The target is a Roadblock/LAMTOR2 domain-containing protein, or possibly one domain of it.

Target sequence: MDEVLKEILRLEHSKGALVVGRDGLVISSVGMVDLDIDTVGALASSTLGTTEVLGEEAKLGKLDQIILQYKDGIALVQIISDEWILFLMGDRSMNIGMARYVIRKVAPKIVESLTKSF

Starting binder sequence: DLVLVVDIIPQPVGEDDYTITFFINLVDEDEDDEDSLEDLENNAIATITAHVNKNGISASLDKLSEEAKEYEDAFLRFAREQAEILLEPLQ

Computed backbone of the complex, before any changes:
Amino acid sequence: MDEVLKEILRLEHSKGALVVGRDGLVISSVGMVDLDIDTVGALASSTLGTTEVLGEEAKLGKLDQIILQYKDGIALVQIISDEWILFLMGDRSMNIGMARYVIRKVAPKIVESLTKSF
Amino acid sequence: DLVLVVDIIPQPVGEDDYTITFFINLVDEDEDDEDSLEDLENNAIATITAHVNKNGISASLDKLSEEAKEYEDAFLRFAREQAEILLEPLQ
């Protein structure tokens, strides 16, 4: 699991990644120095939940990704399966297009690893 | 198939004042093109601004596409709810 997450962090300017359940429970993390991982997991889960409600109420279809742009960094909240969310953060120089590409490439490996563990 | 992609930009604008801008996008899930942040912001079907201050949270629509017009209240409710979530860890 952690080795698959480390593959994502090869992306230039990335700083940390979490795999989080839809209930906010953090399953795995890499590179999340100086951060409250449980708080970040809950933020990711809650942000995704309200956005999915929007998608349903406004007939927008399935939520794929949420991008959070802060002054000092960028975070991505990506749905990778019915049960799991990937949270990726980096500095303002992180290329979002490359981040989305890397996540889509690695996400099936993460889901497969989680399925085999349970 | 189109999927929902949401871009969120919180900005402190004062001591306890925040502005949060939401860009709502529908993106072709099978598209191989690299979408930039500028593309997501220019092509949004809806754009909402939430203002958070000592008086509470308010939201307004900056842009709403014709096909999304009937769902105005859903976008505004989302922006207010999401603003509450984002501000908790921002302190």

All structures and binding effects here are computed, and none has been tested by experiment.

## Round 1: Position 33

Problem: What does glutamate in place of Asp33, in the binder's first helix, do?

Solution: Predicted binding is essentially unchanged. Neither acid keeps a steady contact with the target, although neighboring Glu34 gains a salt bridge to the target's Arg100. The starting design remains the incumbent, the best so far.

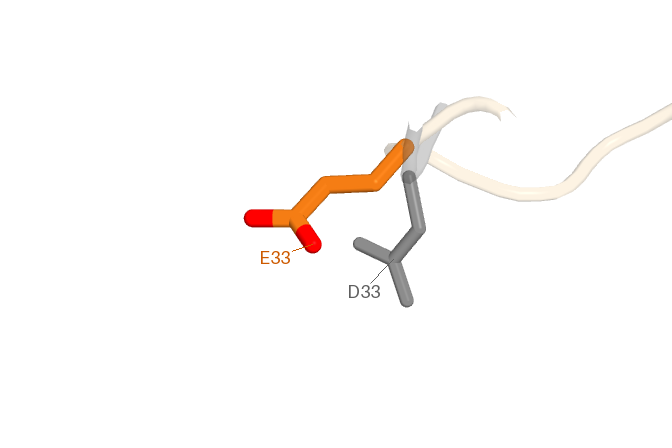
Glutamate in place of Asp33, with the old side chain gray and the new one orange; target residues, blue in these close-ups, are too distant to appear. Each close-up shows one of several predicted models, with close polar atoms joined by dashes; the description keeps to bonds found in a majority of the models.

## Round 2: Positions 6, 75 and 78

Problem: How does the binder fare with methionine in place of Val6 in its first strand, plus leucine in place of Phe75 and alanine in place of Phe78 in its third helix?

Solution: It is predicted to bind far worse. Val6 touches the target's Thr51 and makes backbone hydrogen bonds to Gln65 and Ile67. Met6 bonds to Ile67 and Gln69 instead, so the strand has slid along its partner. The two phenylalanines cover the target's Thr50, Thr51, Leu54, Ala58 and Leu60, while their smaller replacements reach only Leu54. Either disruption could be responsible, and the incumbent stays.

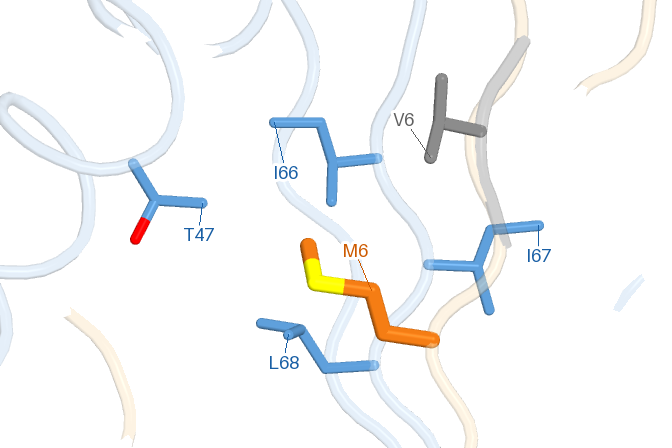
Methionine in place of Val6 near target Ile66, Ile67 and Leu68, with the old binder overlaid on the new pose.

## Round 3: Positions 5, 71 and 82

Problem: What follows from alanine in place of Val5 in the first strand, isoleucine in place of Tyr71 in a loop, and phenylalanine in place of Gln82 in the third helix?

Solution: Predicted binding is weaker, so all are dropped. Phe82 reaches the target's Ile66 and Leu68 but cannot make glutamine's hydrogen bonds to Thr47 and Thr50. It may also crowd the binder's Ile8, which loses contact with Ile66. Ile71 keeps the target's Ala58 but lets go of Lys59, while position 5 is marginal either way.

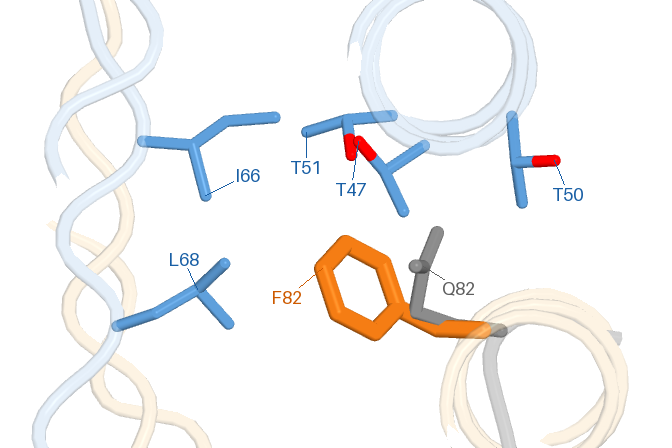
Phenylalanine in place of Gln82, among target Thr47, Thr50, Thr51, Ile66 and Leu68.

## Round 4: Positions 8, 81 and 82

Problem: What about alanine in place of Ile8 in the first strand, with methionine in place of Glu81 and arginine in place of Gln82 in the third helix?

Solution: The set is predicted to destabilize the complex greatly and is discarded. Ala8 preserves the backbone pairing but is too short to reach the target's Ile66 and Leu68, probably leaving a hydrophobic gap. Met81 and Arg82 both lean on the target's Thr50, and Arg82 hydrogen-bonds to it, but glutamine's hold on Thr47 is gone.

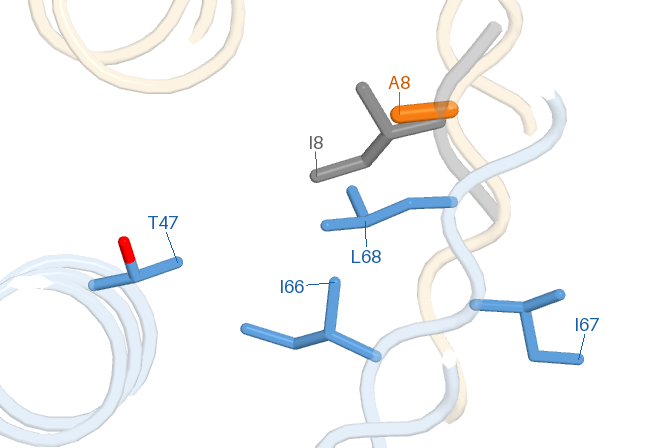
Alanine in place of Ile8, beside target Thr47, Ile66, Ile67 and Leu68.

## Round 5: Position 75

Problem: How does glutamine in place of Phe75 perform by itself?

Solution: The binder is less likely to bind, by the model. The phenyl ring spans the target's Leu54, Ala58 and Leu60, whereas glutamine touches only Leu54. With just one substitution involved, this is good evidence that the patch favors broad nonpolar cover. Phe75 stays.

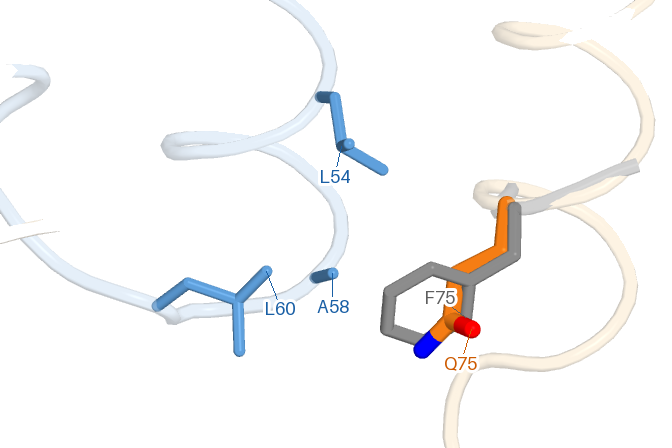
Glutamine in place of Phe75, facing target Leu54, Ala58 and Leu60.

## Round 6: Positions 9, 74 and 75

Problem: What happens with valine in place of Ile9 in the first strand, and leucine in place of both Ala74 and Phe75 in the third helix?

Solution: Together they are predicted to diminish binding. Val9 still meets the target's Gln69, and Leu74 adds contact with Glu57 and Ala58. But Leu75 reaches only Leu54, as glutamine does, and the binder's Tyr71 loses the target's Lys59. Reach seems to matter at position 75 along with hydrophobicity. The incumbent stands.

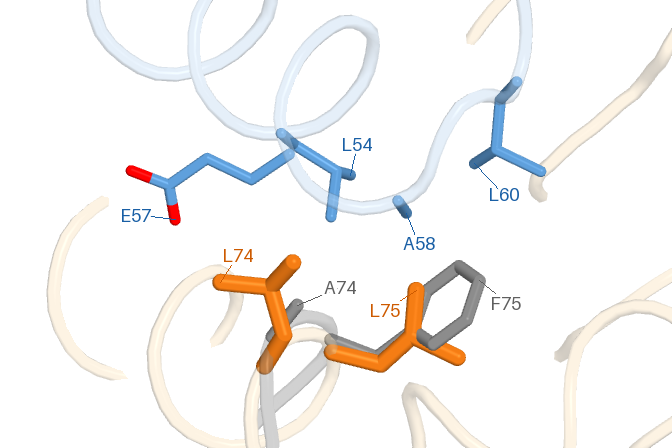
Leucines in place of Ala74 and Phe75, near target Leu54, Glu57, Ala58 and Leu60.

## Round 7: Positions 71, 77 and 81

Problem: What is the effect of leucine in place of the loop's Tyr71, with valine in place of Arg77 and alanine in place of Glu81 in the third helix?

Solution: This design is predicted to bind worse and is set aside. Valine cannot replace arginine's salt bridge to the target's Glu57, and Ala81 gives up a faint contact with Thr50. Leu71 misses the target's Lys59, and the binder's Phe75 slips off Ala58. These losses may add up.

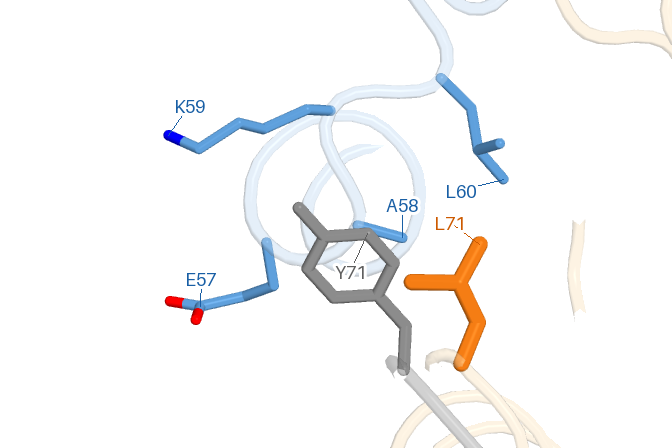
Leucine in place of Tyr71, near target Glu57, Ala58, Lys59 and Leu60.

## Round 8: Positions 6, 8 and 86

Problem: How do leucine in place of Val6 and tryptophan in place of Ile8 in the first strand work with glutamine in place of Leu86 in the third helix?

Solution: Predicted binding weakens, and the incumbent holds. The strand slides as in round 2: Leu6 takes over Ile8's pairing with the target's Ile67 and Gln69, and Trp8 moves along to Tyr70. The binder's Leu4 loses the target's Leu60 and Lys62. Gln86 trades nonpolar contact with the target's Leu68 for hydrogen bonds to Thr47 and Tyr70. The larger strand residues may not fit the original alignment.

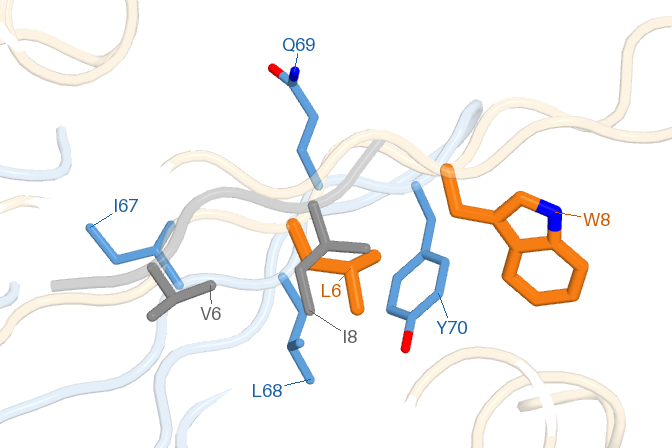
Leucine in place of Val6 and tryptophan in place of Ile8 along target Ile67 to Tyr70, with the old binder overlaid on the new pose.

## Round 9: Position 10

Problem: What does isoleucine in place of Pro10, in the first strand, change?

Solution: Predicted binding is stronger, making this the new incumbent. Proline has no backbone NH to donate. Isoleucine has one, and it forms a backbone hydrogen bond with the target's Gln69 while keeping contact with Tyr70. The binder's Pro12 also reaches the target's Lys71. The extended strand pairing probably outweighs the third helix's lost contacts, including Gln82's hydrogen bond to the target's Thr50.

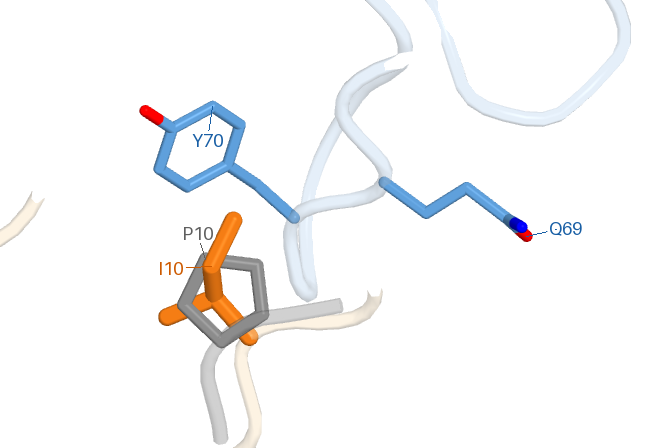
Isoleucine in place of Pro10, alongside target Gln69 and Tyr70.

## Round 10: Position 29

Problem: Does lysine in place of Glu29, in the first helix, make a difference?

Solution: Predicted binding hardly moves. Glutamate only grazes the target's Arg104, and lysine only grazes Asp64 and Arg104, which may be why the charge reversal matters so little. The binder's Glu34 gains salt bridges to the target's Arg100 and Arg104, but the incumbent remains.

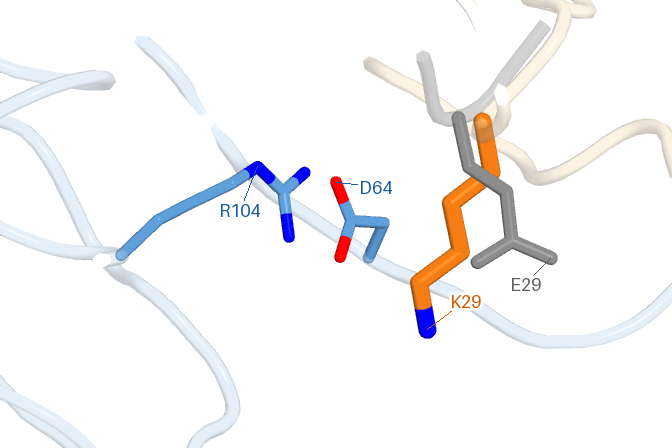
Lysine in place of Glu29, near target Asp64 and Arg104.

## Round 11: Positions 33, 68 and 78

Problem: What comes of glutamate in place of Asp33, tyrosine in place of the loop residue Ala68, and histidine in place of Phe78?

Solution: The trio is predicted to boost binding and is carried forward. Tyr68 reaches the target's Leu60, where alanine has no steady contact. His78 keeps a ring against the target's Thr50, Thr51 and Leu54 and adds a hydrogen bond to Thr50's backbone, suiting a partly polar surface. Glu33 still has no steady partner, though neighboring Glu34 pairs with the target's Arg100 and Arg104. Given round 1, the two rings are the likelier contributors, but neither is tested alone.

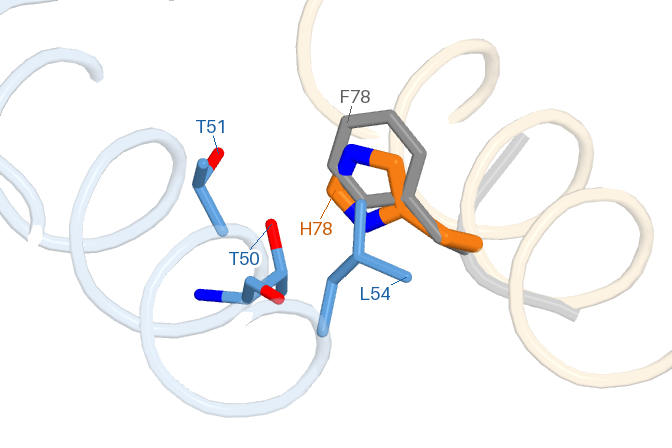
Histidine in place of Phe78, against target Thr50, Thr51 and Leu54.

## Round 12: Position 89

Problem: How does serine in place of Pro89, near the end of the third helix, fare?

Solution: The model finds it about equally likely to bind. Proline rests on the target's Thr39 and Leu43. Serine keeps Leu43 and exchanges Thr39 for a hydrogen bond to Tyr70, apparently an even trade. Pro89 stays.

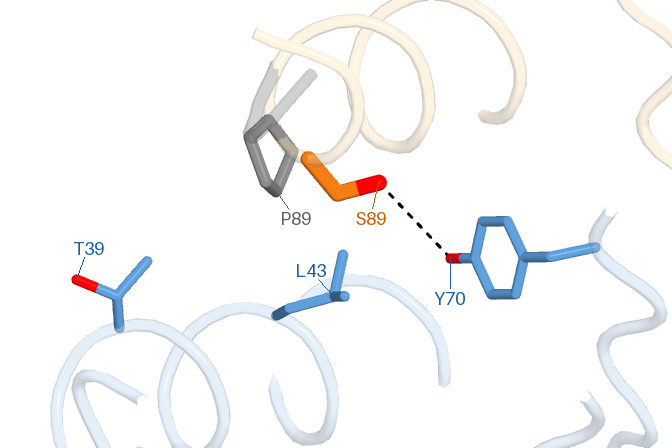
Serine in place of Pro89, near target Thr39, Leu43 and Tyr70.

## Round 13: Positions 8, 85 and 86

Problem: What about leucine in place of Ile8, with valine in place of both Ile85 and Leu86 in the third helix?

Solution: Predicted binding is much the same, so the incumbent stays. Leu8 keeps the backbone pairing and the target's Leu68 but loses Ile66. Val85 touches the target's Ser46 and Thr47 instead of Ser46 and Thr50. Val86 leaves Leu68 and makes a backbone hydrogen bond to Tyr70, while the binder's Ile10 moves against Leu68. Similar nonpolar residues seem able to cover for one another here.

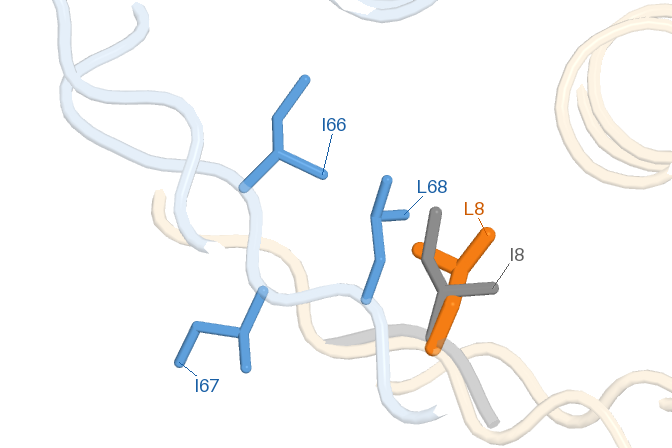
Leucine in place of Ile8, beside target Ile66, Ile67 and Leu68.

## Round 14: Position 9

Problem: What does proline in place of Ile9 do to the first strand?

Solution: Predicted binding is far weaker, and Ile9 stays. Position 9 loses the target's Gln69, and the pose changes. The binder's Val3 leaves the target's Asp64, Leu4 leaves Leu60 and Lys62, and Asp1 ends up near the like-charged Asp64. Proline's constrained backbone may unsettle the strand's alignment in this particular design.

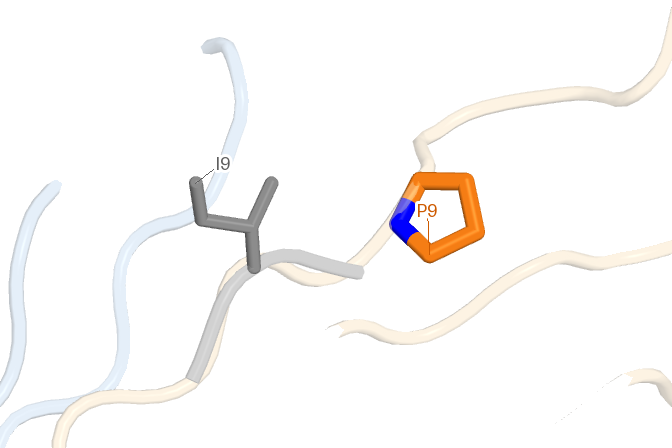
Proline in place of Ile9, with the old binder overlaid on the new pose and no target residue close enough to show.

## Round 15: Positions 32, 35 and 82

Problem: How does the binder respond to leucine in place of Asp32 in the first helix, threonine in place of Asp35 in the following loop, and threonine in place of Gln82?

Solution: These substitutions are predicted to stabilize the complex and give a new incumbent. Leu32 gains a backbone hydrogen bond to the target's Arg100, and Thr35 retains one. The binder's Glu33 now forms a salt bridge with the target's Arg104, while Glu34 loses its bridges.

Thr82 hydrogen-bonds only to the target's Thr50, where glutamine in the previous incumbent also engages Thr47 and Thr51. Its smaller size may give neighbors room, since the binder's Val6 now touches Thr51 and His78 hydrogen-bonds to it. No single substitution can take the credit.

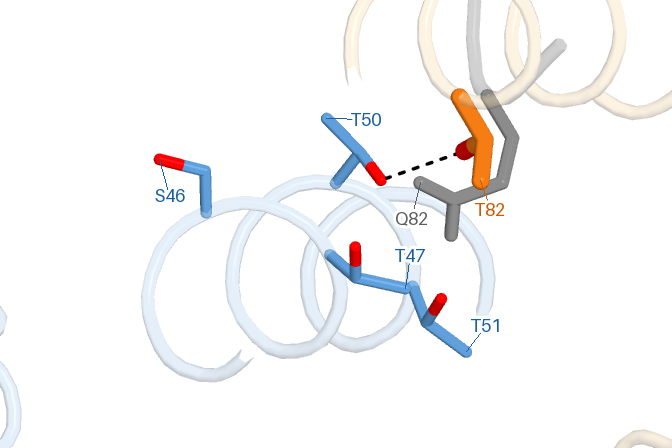
Threonine in place of Gln82, near target Ser46, Thr47, Thr50 and Thr51.

## Round 16: Position 89

Problem: How does serine in place of Pro89 behave in this incumbent?

Solution: Again there is no clear change in predicted binding. Serine keeps the target's Leu43 and loses Thr39, this time without a hydrogen bond. The binder's Leu90 gains the target's Tyr70 as Leu86 loses Leu43, suggesting an adaptable helix end. Pro89 is retained.

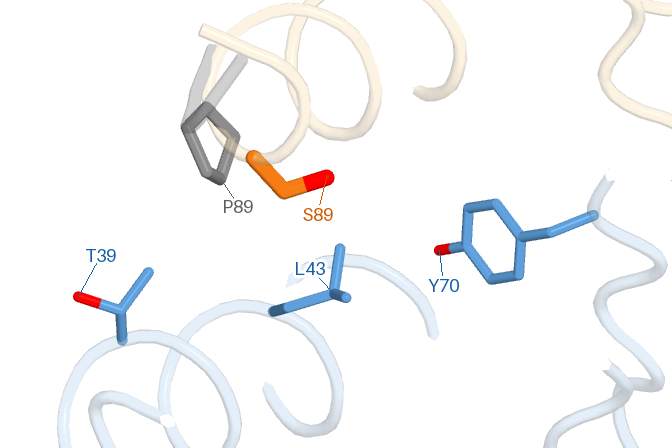
Serine in place of Pro89, with target Thr39, Leu43 and Tyr70.

## Round 17: Positions 9, 40 and 58

Problem: What results from proline in place of Ile9, glutamine in place of Leu40 in the second helix, and lysine in place of Ser58 in the fourth strand?

Solution: The design is predicted to bind about as well as the incumbent, which stays. Unlike in round 14, Pro9 keeps contact with the target's Gln69. Gln40 hydrogen-bonds to the target's Arg100, which leucine only brushes, and position 58 has no steady contact either way. Gln40 or the round 15 substitutions might accommodate the proline, but the contacts do not settle which.

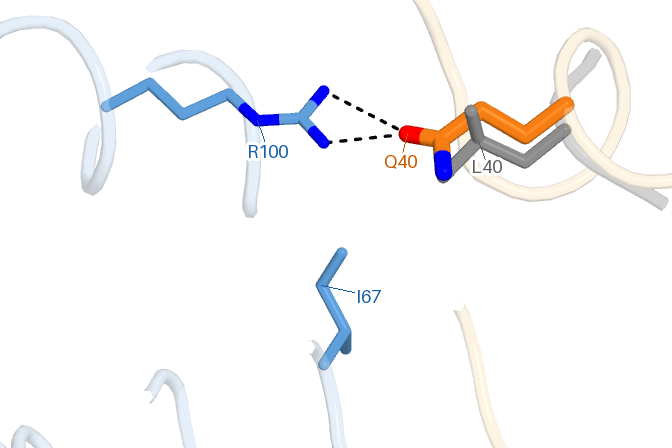
Glutamine in place of Leu40, near target Ile67 and Arg100.

## Round 18: Positions 9, 27 and 40

Problem: What if proline in place of Ile9 and glutamine in place of Leu40 come with isoleucine in place of Val27, in the second strand?

Solution: Predicted binding stays level, as does the choice of incumbent. Pro9 again touches the target's Gln69, and Gln40 bonds to Arg100. Neither valine nor isoleucine at position 27 steadily touches the target, so the extra carbon probably has little to offer.

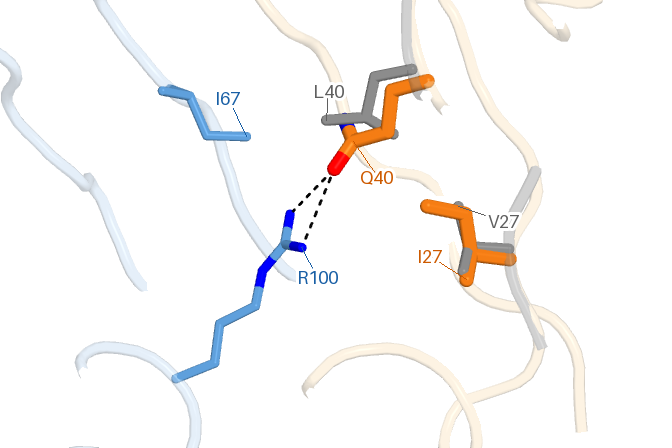
Glutamine in place of Leu40 and isoleucine in place of Val27, with target Ile67 and Arg100.

## Round 19: Positions 7, 9 and 40

Problem: How does glutamine in place of Asp7, in the first strand, combine with proline in place of Ile9 and glutamine in place of Leu40?

Solution: The combination has little effect on predicted binding and is not adopted. Gln7 keeps aspartate's hydrogen bond to the target's Gln69 and also lies against it, while Pro9 and Gln40 keep their partners from round 18. The binder's Glu41 loses its bond to Gln69, and Leu37 loses the target's Ile67, so gains and losses may cancel.

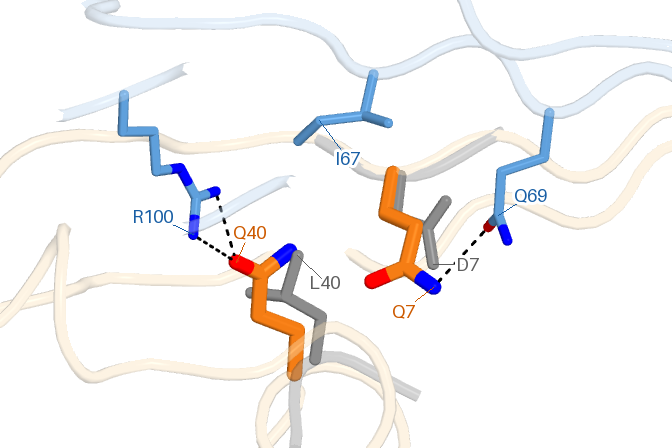
Glutamines in place of Asp7 and Leu40, near target Ile67, Gln69 and Arg100.

## What the predictions favor

The best design is the round 15 incumbent, which carries the substitutions from rounds 9, 11 and 15. It is predicted to bind far better than the starting design, and its modeled interface is confident.

Final binder sequence: DLVLVVDIIIQPVGEDDYTITFFINLVDEDELEETSLEDLENNAIATITAHVNKNGISASLDKLSEEYKEYEDAFLRHARETAEILLEPLQ

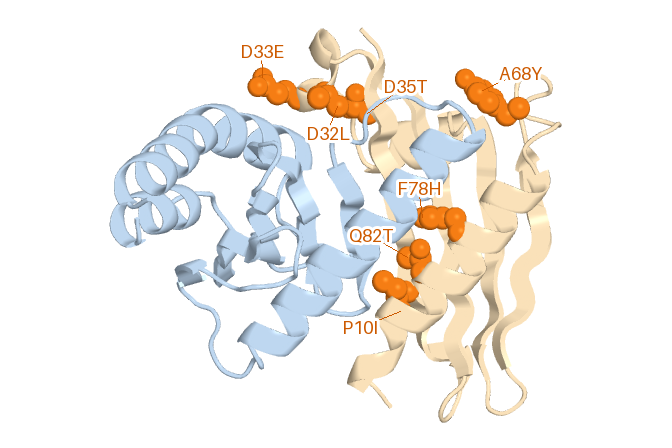
The final complex, with the target pale blue, the binder pale orange and side chains that differ from the start shown as orange spheres.

The predictions favor a binder strand paired with the target's Lys62 to Gln69. That strand carries nonpolar Leu4, compact Val6, isoleucine or leucine at position 8, and a residue with a backbone NH, such as isoleucine, at position 10. The binder's Asp7 and Glu41 add hydrogen bonds to the target's Gln69, and Leu37 covers Ile67 and Ile96.

Over the target's Leu54, Ala58 and Leu60, the model favors aromatic cover, most clearly from Phe75, with Tyr68 and Tyr71 alongside. The target's Thr50 and Thr51 appear to suit a polar ring at binder position 78 and a small hydrogen-bonding residue at 82. At the edges, the binder's Arg77 and Glu33 complement the target's Glu57 and Arg104, and backbone groups at 32 and 35 engage Arg100.

The clearest thing to avoid is glutamine at binder position 75. Proline at 9 is risky, with a predicted cost that depends on the surrounding sequence. Evidence from combined substitutions also cautions against larger residues at 6, alanine or tryptophan at 8, aliphatic residues at 71 and 75, alanine at 78, and phenylalanine or arginine at 82.